# Tuning a nanobody against a bacterial cytotoxin

The target was a bacterial cytotoxin: MNFLETPRFKRAYKSLPEEAKERVKTSLRMLAVNPKHPSLHVKKIKGARDIWEARAGLDYRVTFQIVRDYFILRNVGHHDPTLRNP

The starting nanobody, numbered sequentially rather than by an antibody scheme, was: EVQLVESGGGVVQPGGSLRLSCAASGFSLSNYSLEWVRQAPGKGPEWVSSILSVVFLELYADSVKGRFTISRDNSKNTLYLQMNSLRPEDTALYYCARGGYSSGDYYPYIFDYSSQGTLVTVSS

Predicted complex (target, then binder):
């Protein structure tokens, strides 16, 4: 599976603490290999137009859409703000 | 004005190696996700490898993992694909592409510019 980084995702990722960046990078690597990996807790966000979330460590989430063979990375950050604006 | 020009294709025996280059003009490679795609005779396009711009991940299709290495040299504005342990099934037209996103509110084109392609033939 491949990724595409949106401008919003790029900005959100750049603003993360360095430790959080590494956790996100690890989770994205796992997502690319096995989206069903249990530590990712991949699930669809209710009411969104096929927007999904994955866990990136305890407090962080990444949101994405799936288009063909691509994960379109939308947002990243702490749980509540990220899921409020997925 | 945006252009991607690839080179390095050719004929090689199974087990051999080739290095493909993709030189970019009109934009900086460091600002975009980039990918290599191949198309074998009689088949559709197959994604081979990508490198992300911000997260700095290199990703590979299962069929090439461990044999191919994607890299870029920002000072030369050039993307590379090192292909080792080549097999006959790697025979294809290889081209590079730039990841694109035209709008945050709409499903974008996955890529907006691509090169014409360089033929790699692995003959036994």
């Amino acid at each position: 599976m491949n990724f595409l980084e949106t401008p919003r995702f790029k900005r959100a990722y750049k603003s993360l603490p360095e430790e959080a960046k590494e956790r996100v990078k690890t989770s994205l690597r796992m997502l690319a290999v096995n989206p069903k990996h249990p530590s990712l807790h991949v699930k669809k966000i209710k009411g969104a137009r096929d927007i999904w979330e994955a866990r990136a460590g305890l407090d962080y989430r990444v949101t994405f859409q799936i288009v063909r063979d691509y994960f379109i990375l939308r947002n990243v950050g702490h749980h509540d703000p990220t899921l409020r604006n997925p | 004005e945006v252009q991607l020009v690839e080179s390095g294709g050719g004929v090689v025996q199974p087990g051999g190696s080739l290095r493909l280059s993709c030189a970019a003009s009109g934009f900086s490679l460091s600002n975009y996700s980039l990918e290599w795609v191949r198309q074998a005779p009689g088949k559709g396009p197959e994604w081979v490898s990508s490198i992300l711009s911000v997260v700095f991940l290199e990703l590979y299709a299962d069929s090439v993992k461990g044999r191919f290495t994607i890299s870029r040299d920002n000072s030369k504005n050039t993307l590379y694909l090192q292909m080792n342990s080549l097999r006959p099934e790697d025979t294809a037209l290889y081209y590079c592409a730039r990841g694109g996103y035209s709008s945050g509110d709409y499903y974008p084109y996955i890529f907006d510019y691509s090169s014409q392609g360089t033929l790699v033939t692995v003959s036994s």

Every structure and binding effect described here was predicted by computation, not measured.

## The contacts around target Glu5

Round 1 made the binder mutation Val55Ile. Val55 had hydrogen-bonded through its backbone to target Glu5 and rested against target Phe9, Tyr13, Lys25 and Leu28. Compared with the parent sequence, the best design so far, the variant ranked lower for predicted binding and was dropped. Isoleucine kept those contacts and also leaned on Glu5, while binder Leu52 lost its contact there. The extra methylene may have crowded an already filled site.

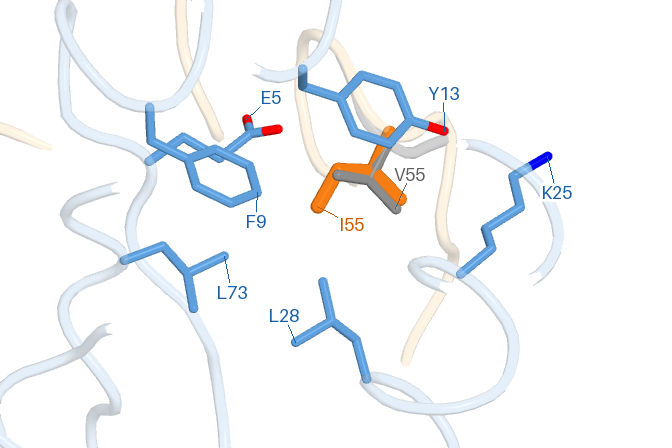
Val55Ile is shown near target Glu5, Phe9, Tyr13, Lys25 and Leu28, with the old side chain gray, the new one orange and target residues blue. Throughout, dashed lines are the polar contacts of just the one model drawn; only those that persist from model to model count as bonds in the text.

Round 2 combined Glu35Asp, Val54Trp and Tyr101Phe. Glu35 had hydrogen-bonded to target Asn2 and Tyr70, and Tyr101 had touched target Thr6 and Pro7. Val54 had lain against target Lys10, Tyr13 and Lys14, its backbone bonded to Glu5. According to the model, the combination likely diminished binding greatly, and it was discarded. No reliable pose emerged, so no single mutation could be blamed.

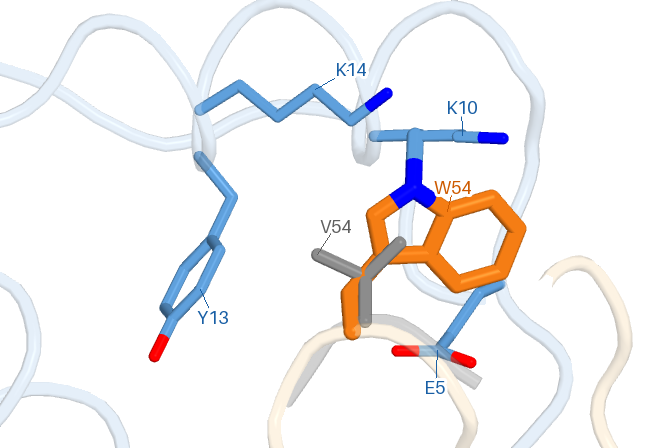
Val54Trp is shown with target Glu5, Lys10, Tyr13 and Lys14.

Round 3 tried Gly100Ala, where the glycine had only grazed target Leu4. The variant showed essentially unchanged predicted binding and was not kept. Alanine also just brushed Leu4, and although binder Asp105 gained a salt bridge to target Arg74, this brought no evident benefit.

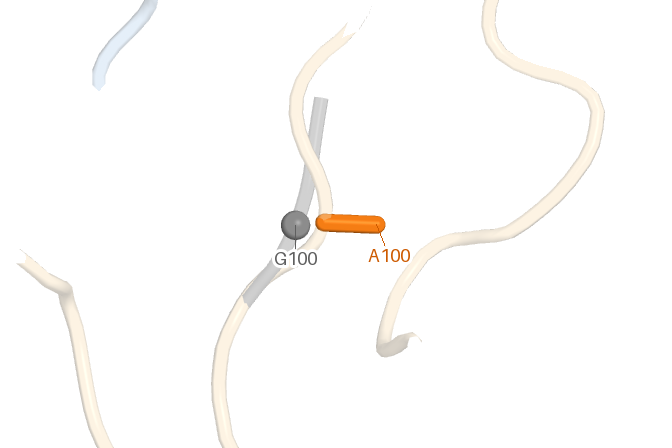
Gly100Ala is shown with no target residue close enough to draw.

Round 4 paired Val54Tyr with Phe56Trp. Val54 had sat against the target helix carrying Lys10, Tyr13 and Lys14, whereas Phe56 had scarcely reached target Lys25. Introducing the pair lowered predicted affinity, so the parent sequence stayed. The complex could not be modelled with confidence. A bulky ring at position 54 was again a suspect, but it had not been tested alone.

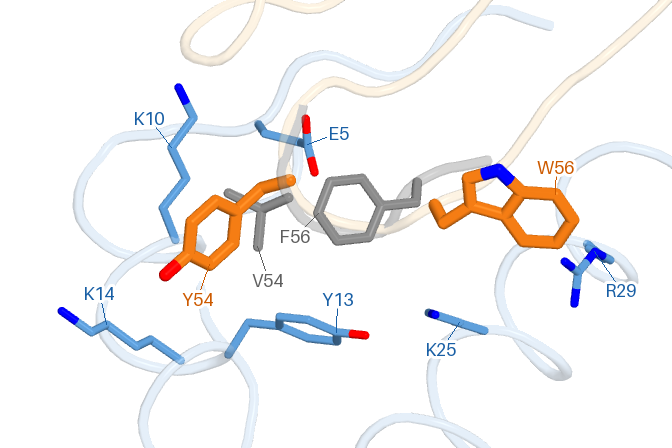
Val54Tyr and Phe56Trp are shown with target Glu5, Lys10, Tyr13, Lys14, Lys25 and Arg29.

## The target's strands and the neighboring helices

Round 5 made Tyr107Gln, replacing a tyrosine that had hydrogen-bonded to target Gln65 and lain across Gln65 and Val67. The takeaway was that predicted binding held roughly steady, and the mutation was left behind. Glutamine made no lasting target contact, which suggested that the tyrosine's interactions had been worth little. An exposed hydrogen bond often adds little because water can replace it.

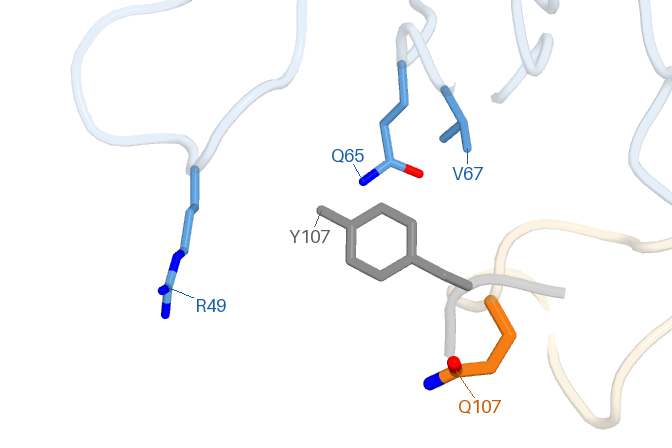
Tyr107Gln is shown with target Arg49, Gln65 and Val67.

Round 6 tested Val54Leu alone, changing the side chain that had met target Lys10, Tyr13 and Lys14. Against the parent sequence, the variant ranked far lower for predicted binding and was rejected. It gave no dependable pose to inspect. Leucine is hydrophobic like valine but reaches farther, so limited room beside the helix was a plausible explanation, consistent with the tryptophan and tyrosine variants.

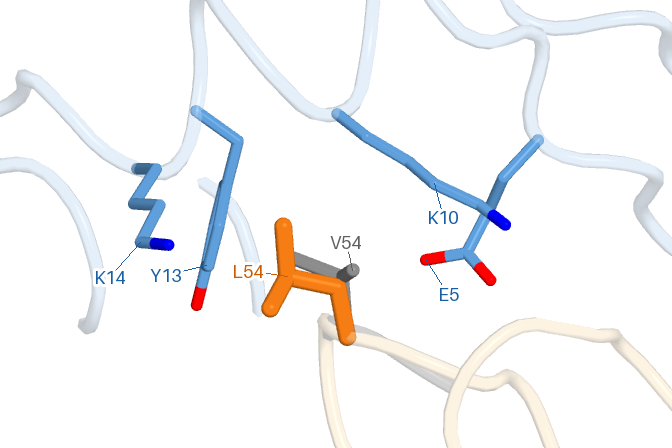
Val54Leu is shown with target Glu5, Lys10, Tyr13 and Lys14.

Round 7 made Val55Thr, at the valine nestled among target Phe9, Tyr13, Lys25 and Leu28. The model indicated that this likely enhanced binding, and the variant became the parent sequence. Threonine kept the backbone bond to target Glu5 and added a side-chain hydrogen bond to it. The Leu28 contact disappeared, as did the bond from binder Ser33 to Glu5. Threonine has nearly valine's shape, with a hydroxyl replacing a methyl, so it probably engaged the carboxylate without crowding the site.

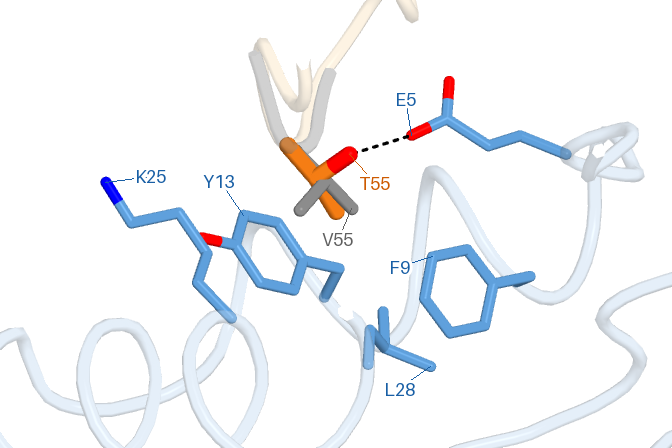
Val55Thr is shown with target Glu5, Phe9, Tyr13, Lys25 and Leu28.

Round 8 tried Tyr106Gln, at a tyrosine with only a glancing contact to target Gln65. The variant showed about the same computed binding and was not adopted. Glutamine found no steady partner, as might be expected at a peripheral position. Elsewhere, binder Val54 settled against target Glu5 and binder Phe111 against target Leu4, with no clear gain.

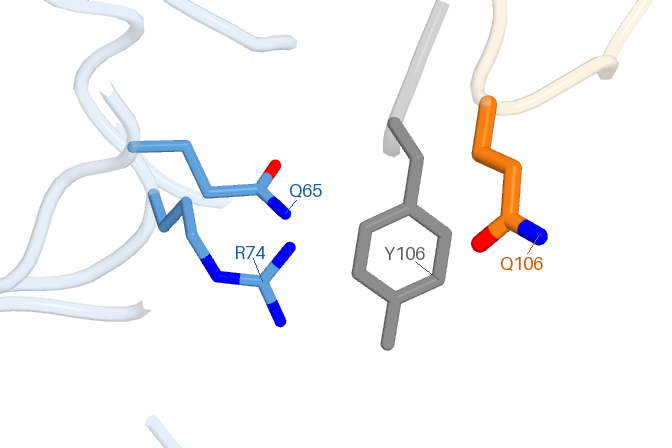
Tyr106Gln is shown with target Gln65 and Arg74.

## Around target Leu4 and Pro7

Round 9 combined Ser33Asn and Ser103Asp. Ser33 by then hardly touched target Glu5, and Ser103 had no consistent target contact. Introducing both raised predicted affinity, and both were carried forward. Asn33 lay against target Leu4 and Glu5 and hydrogen-bonded to the Glu5 backbone, while binder Val54 picked up contact with target Lys14. Asp103 had no stable partner. The contacts pointed toward asparagine's longer reach, but the mutations were never separated, and the added negative charge might also have helped.

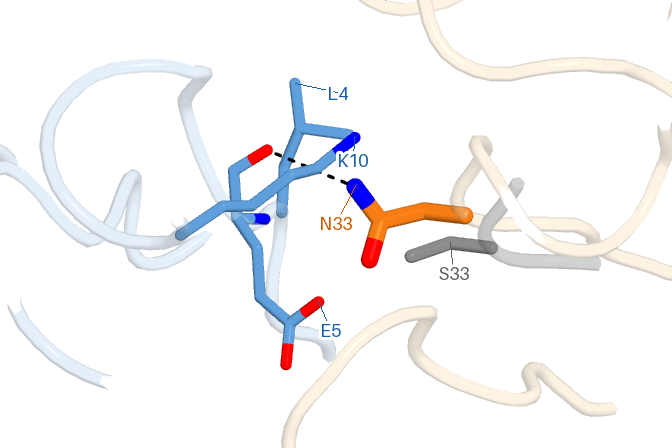
Ser33Asn is shown with target Leu4, Glu5 and Lys10.

Round 10 made Ile110Leu, where isoleucine had rested on target Leu4 and Tyr70. In short, modelled binding held about level, and Ile110 stayed. Leucine touched the same residues, suggesting that this hydrophobic patch accepted either branching pattern.

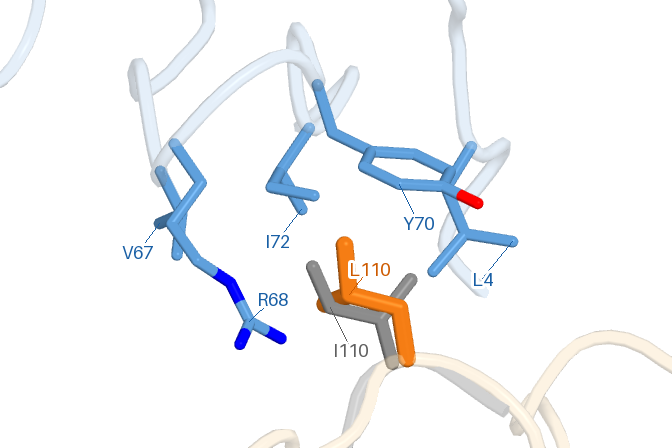
Ile110Leu is shown with target Leu4, Val67, Arg68, Tyr70 and Ile72.

Round 11 made Tyr101Asp, removing a ring that had leaned on target Pro7. Set against the parent sequence, the variant ranked higher for predicted binding and replaced it. Asp101 only skimmed target Pro7 and Lys10. Binder Asp103, however, now touched target Arg8 and hydrogen-bonded to its backbone, while binder Ser53 lost a bond to Lys10. Removing the ring may have let the loop settle closer, and the negative charge probably suited this basic stretch of helix.

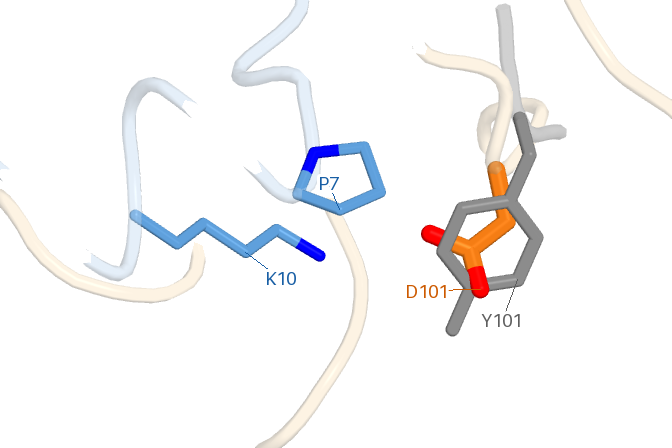
Tyr101Asp is shown with target Pro7 and Lys10.

## The helical face and the patch at target Tyr70

Round 12 joined Thr55Ile to Ile110Leu. Thr55 had hydrogen-bonded to target Glu5 and touched Phe9, Tyr13 and Lys25, while Ile110 had lain on target Tyr70. By the model's account, the pair likely weakened binding severely, and it was dropped. Ile55 reached target Leu28 and kept the backbone bond to Glu5, but could not replace the hydroxyl's bond. Binder Val54 lost contact with target Phe9, and Leu110 stayed on Tyr70. Since Ile110Leu alone had been neutral, the larger, nonpolar residue at position 55 was the likely cause.

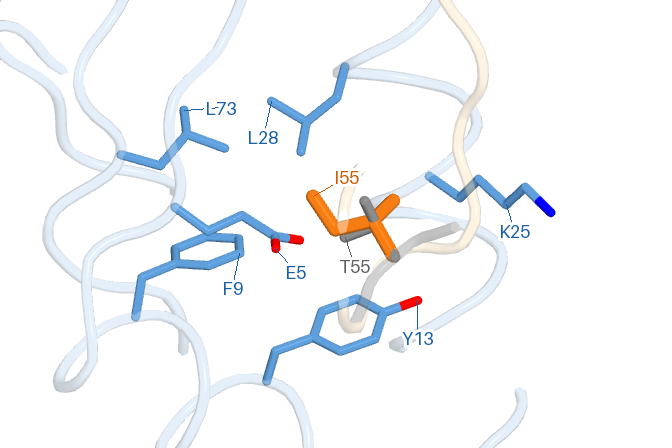
Thr55Ile is shown with target Glu5, Phe9, Tyr13, Lys25 and Leu28.

Round 13 paired Val54Ala with Ile110Leu. Val54 had contacted target Phe9, Lys10, Tyr13 and Lys14, and Ile110 had contacted target Tyr70. The variant showed little change in predicted binding, so the parent sequence stood. Ala54 kept its backbone bond to target Glu5 but otherwise touched only Lys10. Leu110 added target Arg68, and binder Ser53 regained its bond to Lys10. Valine's wider contacts seemed either dispensable or offset by these gains.

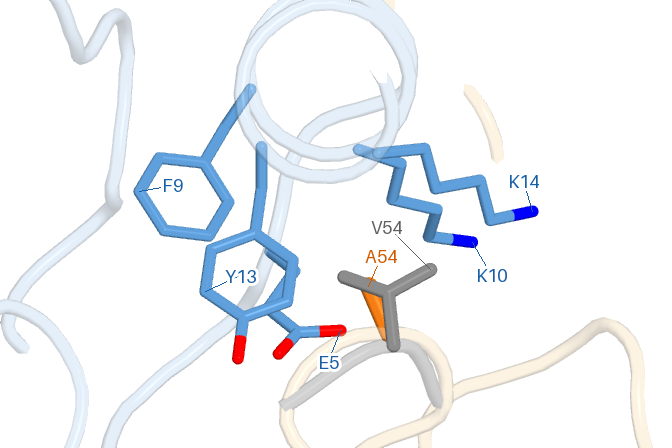
Val54Ala is shown with target Glu5, Phe9, Lys10, Tyr13 and Lys14.

## The target's N-terminal strand and its surroundings

Round 14 combined Asn31Asp, Asn33Asp and Val54Ala. The Asn31 backbone had bonded to target Lys10, Asn33 had engaged target Leu4 and Glu5, and Val54 had lain against the target helix. Introducing these mutations raised computed affinity, and all three entered the parent sequence. Both aspartates preserved the asparagines' contacts, although Asp33 put a negative charge close to that of Glu5. Ala54 again rested only on Lys10 while keeping its backbone bond, and binder Ser53 switched its side-chain bond from Glu5 to Lys10. Attraction to the basic helix may have outweighed the local repulsion, but no individual mutation could be credited.

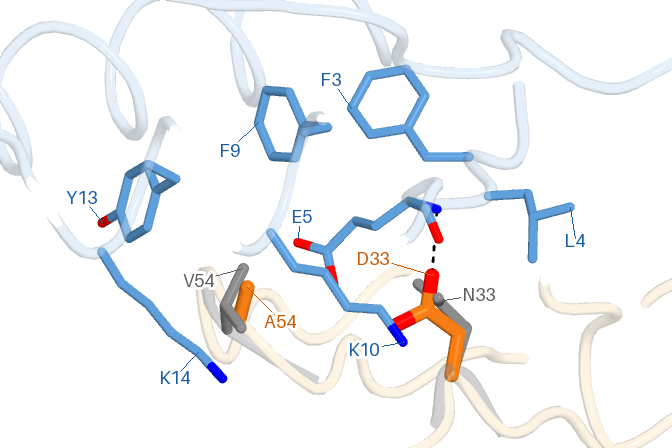
Val54Ala and Asn33Asp are shown with target residues including Leu4, Glu5, Lys10 and Tyr13.

Round 15 made Leu52Asn, at a leucine that had pressed against target Phe3 and Glu5. The upshot was that predicted binding deteriorated sharply, and Leu52 was retained. No trustworthy pose was obtained. Asparagine is similar in size but polar, so the loss of hydrophobic contact with Phe3 was a reasonable inference.

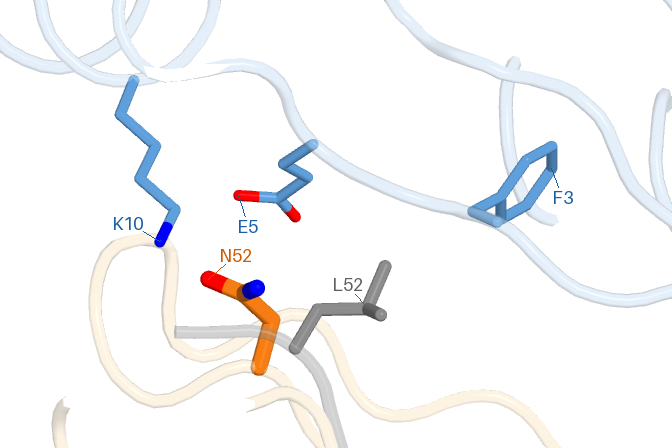
Leu52Asn is shown with target Phe3, Glu5 and Lys10.

Round 16 combined Thr55Phe, Leu59Gln and Gly99Phe. Thr55 had bonded to target Glu5 beside Phe9, Tyr13 and Lys25, Leu59 had covered target Asn2 and Phe3, and Gly99 had grazed target Leu4. Relative to the parent sequence, the variant ranked far lower for modelled binding and was discarded. Phe55 reached target Leu28 but lost Phe9 and the side-chain bond to Glu5. Gln59 added a bond to the Phe3 backbone, and Phe99 met target Leu4, Glu5 and Ile72.

Elsewhere, binder Asp33 left Leu4 and formed a salt bridge with target Lys10, binder Glu35 lost its bond to target Asn2, and binder Trp47 lost touch with target Met1. The new rings may have disturbed the fit along the strand, though the mutations' effects could not be separated.

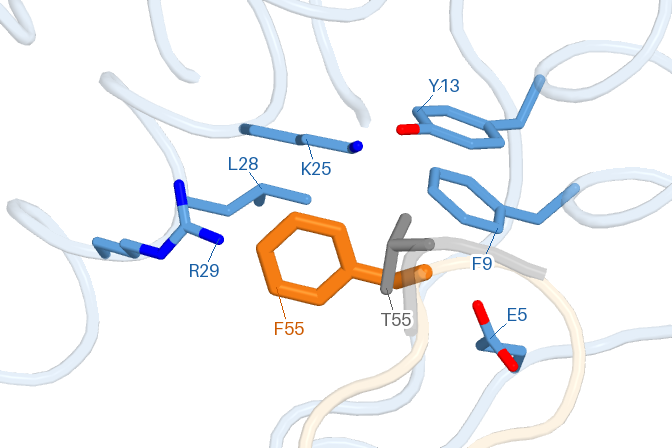
Thr55Phe is shown with target Glu5, Phe9, Tyr13, Lys25, Leu28 and Arg29.

Round 17 paired Ala54Asp with Tyr107Met. Ala54 had touched target Lys10 and bonded through its backbone to Glu5, while Tyr107 by then rested on target Ile72. The model suggested that the pair likely reduced binding greatly, and neither mutation was kept. The pose was too uncertain to explain why. Aspartate might have crowded position 54 or repelled Glu5, but a contribution from methionine could not be excluded.

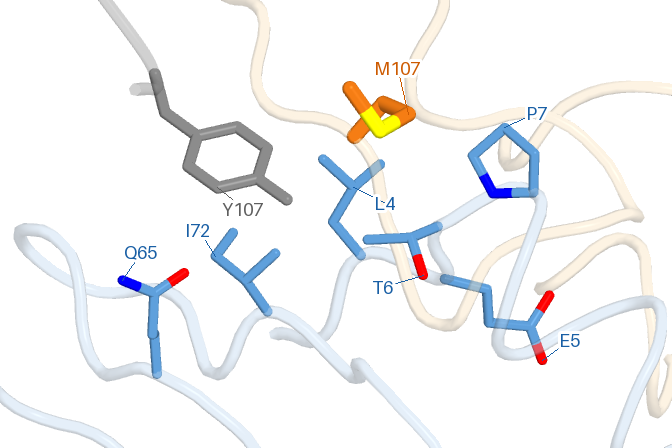
Tyr107Met is shown laid onto the earlier design's pose, with target Leu4, Glu5, Thr6, Pro7, Gln65 and Ile72.

## What this target wanted from a binder

The best design came from round 14 and ranked far above the start for predicted binding, with a confidently modelled interface. Relative to the start, it carried Asn31Asp, Ser33Asp, Val54Ala, Val55Thr, Tyr101Asp and Ser103Asp.

Its sequence was: EVQLVESGGGVVQPGGSLRLSCAASGFSLSDYDLEWVRQAPGKGPEWVSSILSATFLELYADSVKGRFTISRDNSKNTLYLQMNSLRPEDTALYYCARGGDSDGDYYPYIFDYSSQGTLVTVSS

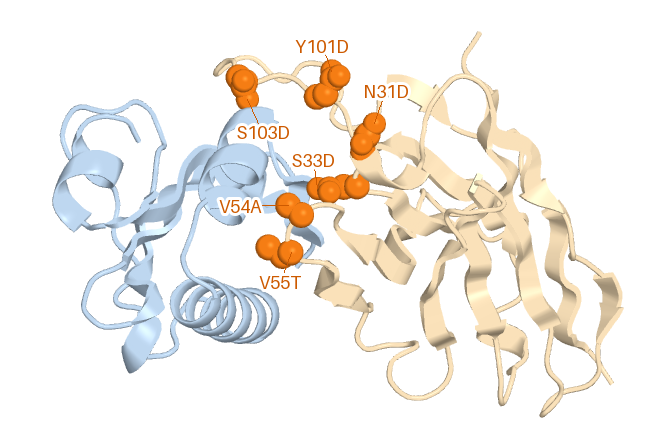
The final complex is shown with the target pale blue, the binder pale orange and the side chains that differ from the start as orange spheres.

The predictions favored a close fit around target Glu5, held by the backbone of binder residues 53 to 55. They preferred a small side chain at position 54, alanine or valine, and the compact, hydrogen-bonding threonine at 55. They also favored hydrophobic Leu52 against target Phe3. Binder Glu35, Trp47, Ser50, Leu57 and Leu59 lined the same N-terminal segment, though none was tested alone.

Designs with aspartates at binder positions 31, 33, 101 and 103 were favored, plausibly because they complemented target Arg8, Lys10 and Arg11. Asp103 ended in a salt bridge with Arg11, but only Asp101 was introduced by itself. Binder positions 100, 106, 107 and 110 each tolerated a substitution without clear gain.

The predictions argued against making position 52 polar, placing a larger hydrophobic residue at 55, or extending position 54 beyond valine's reach. Even aspartate, favored elsewhere, fared poorly in the one combination that placed it at 54.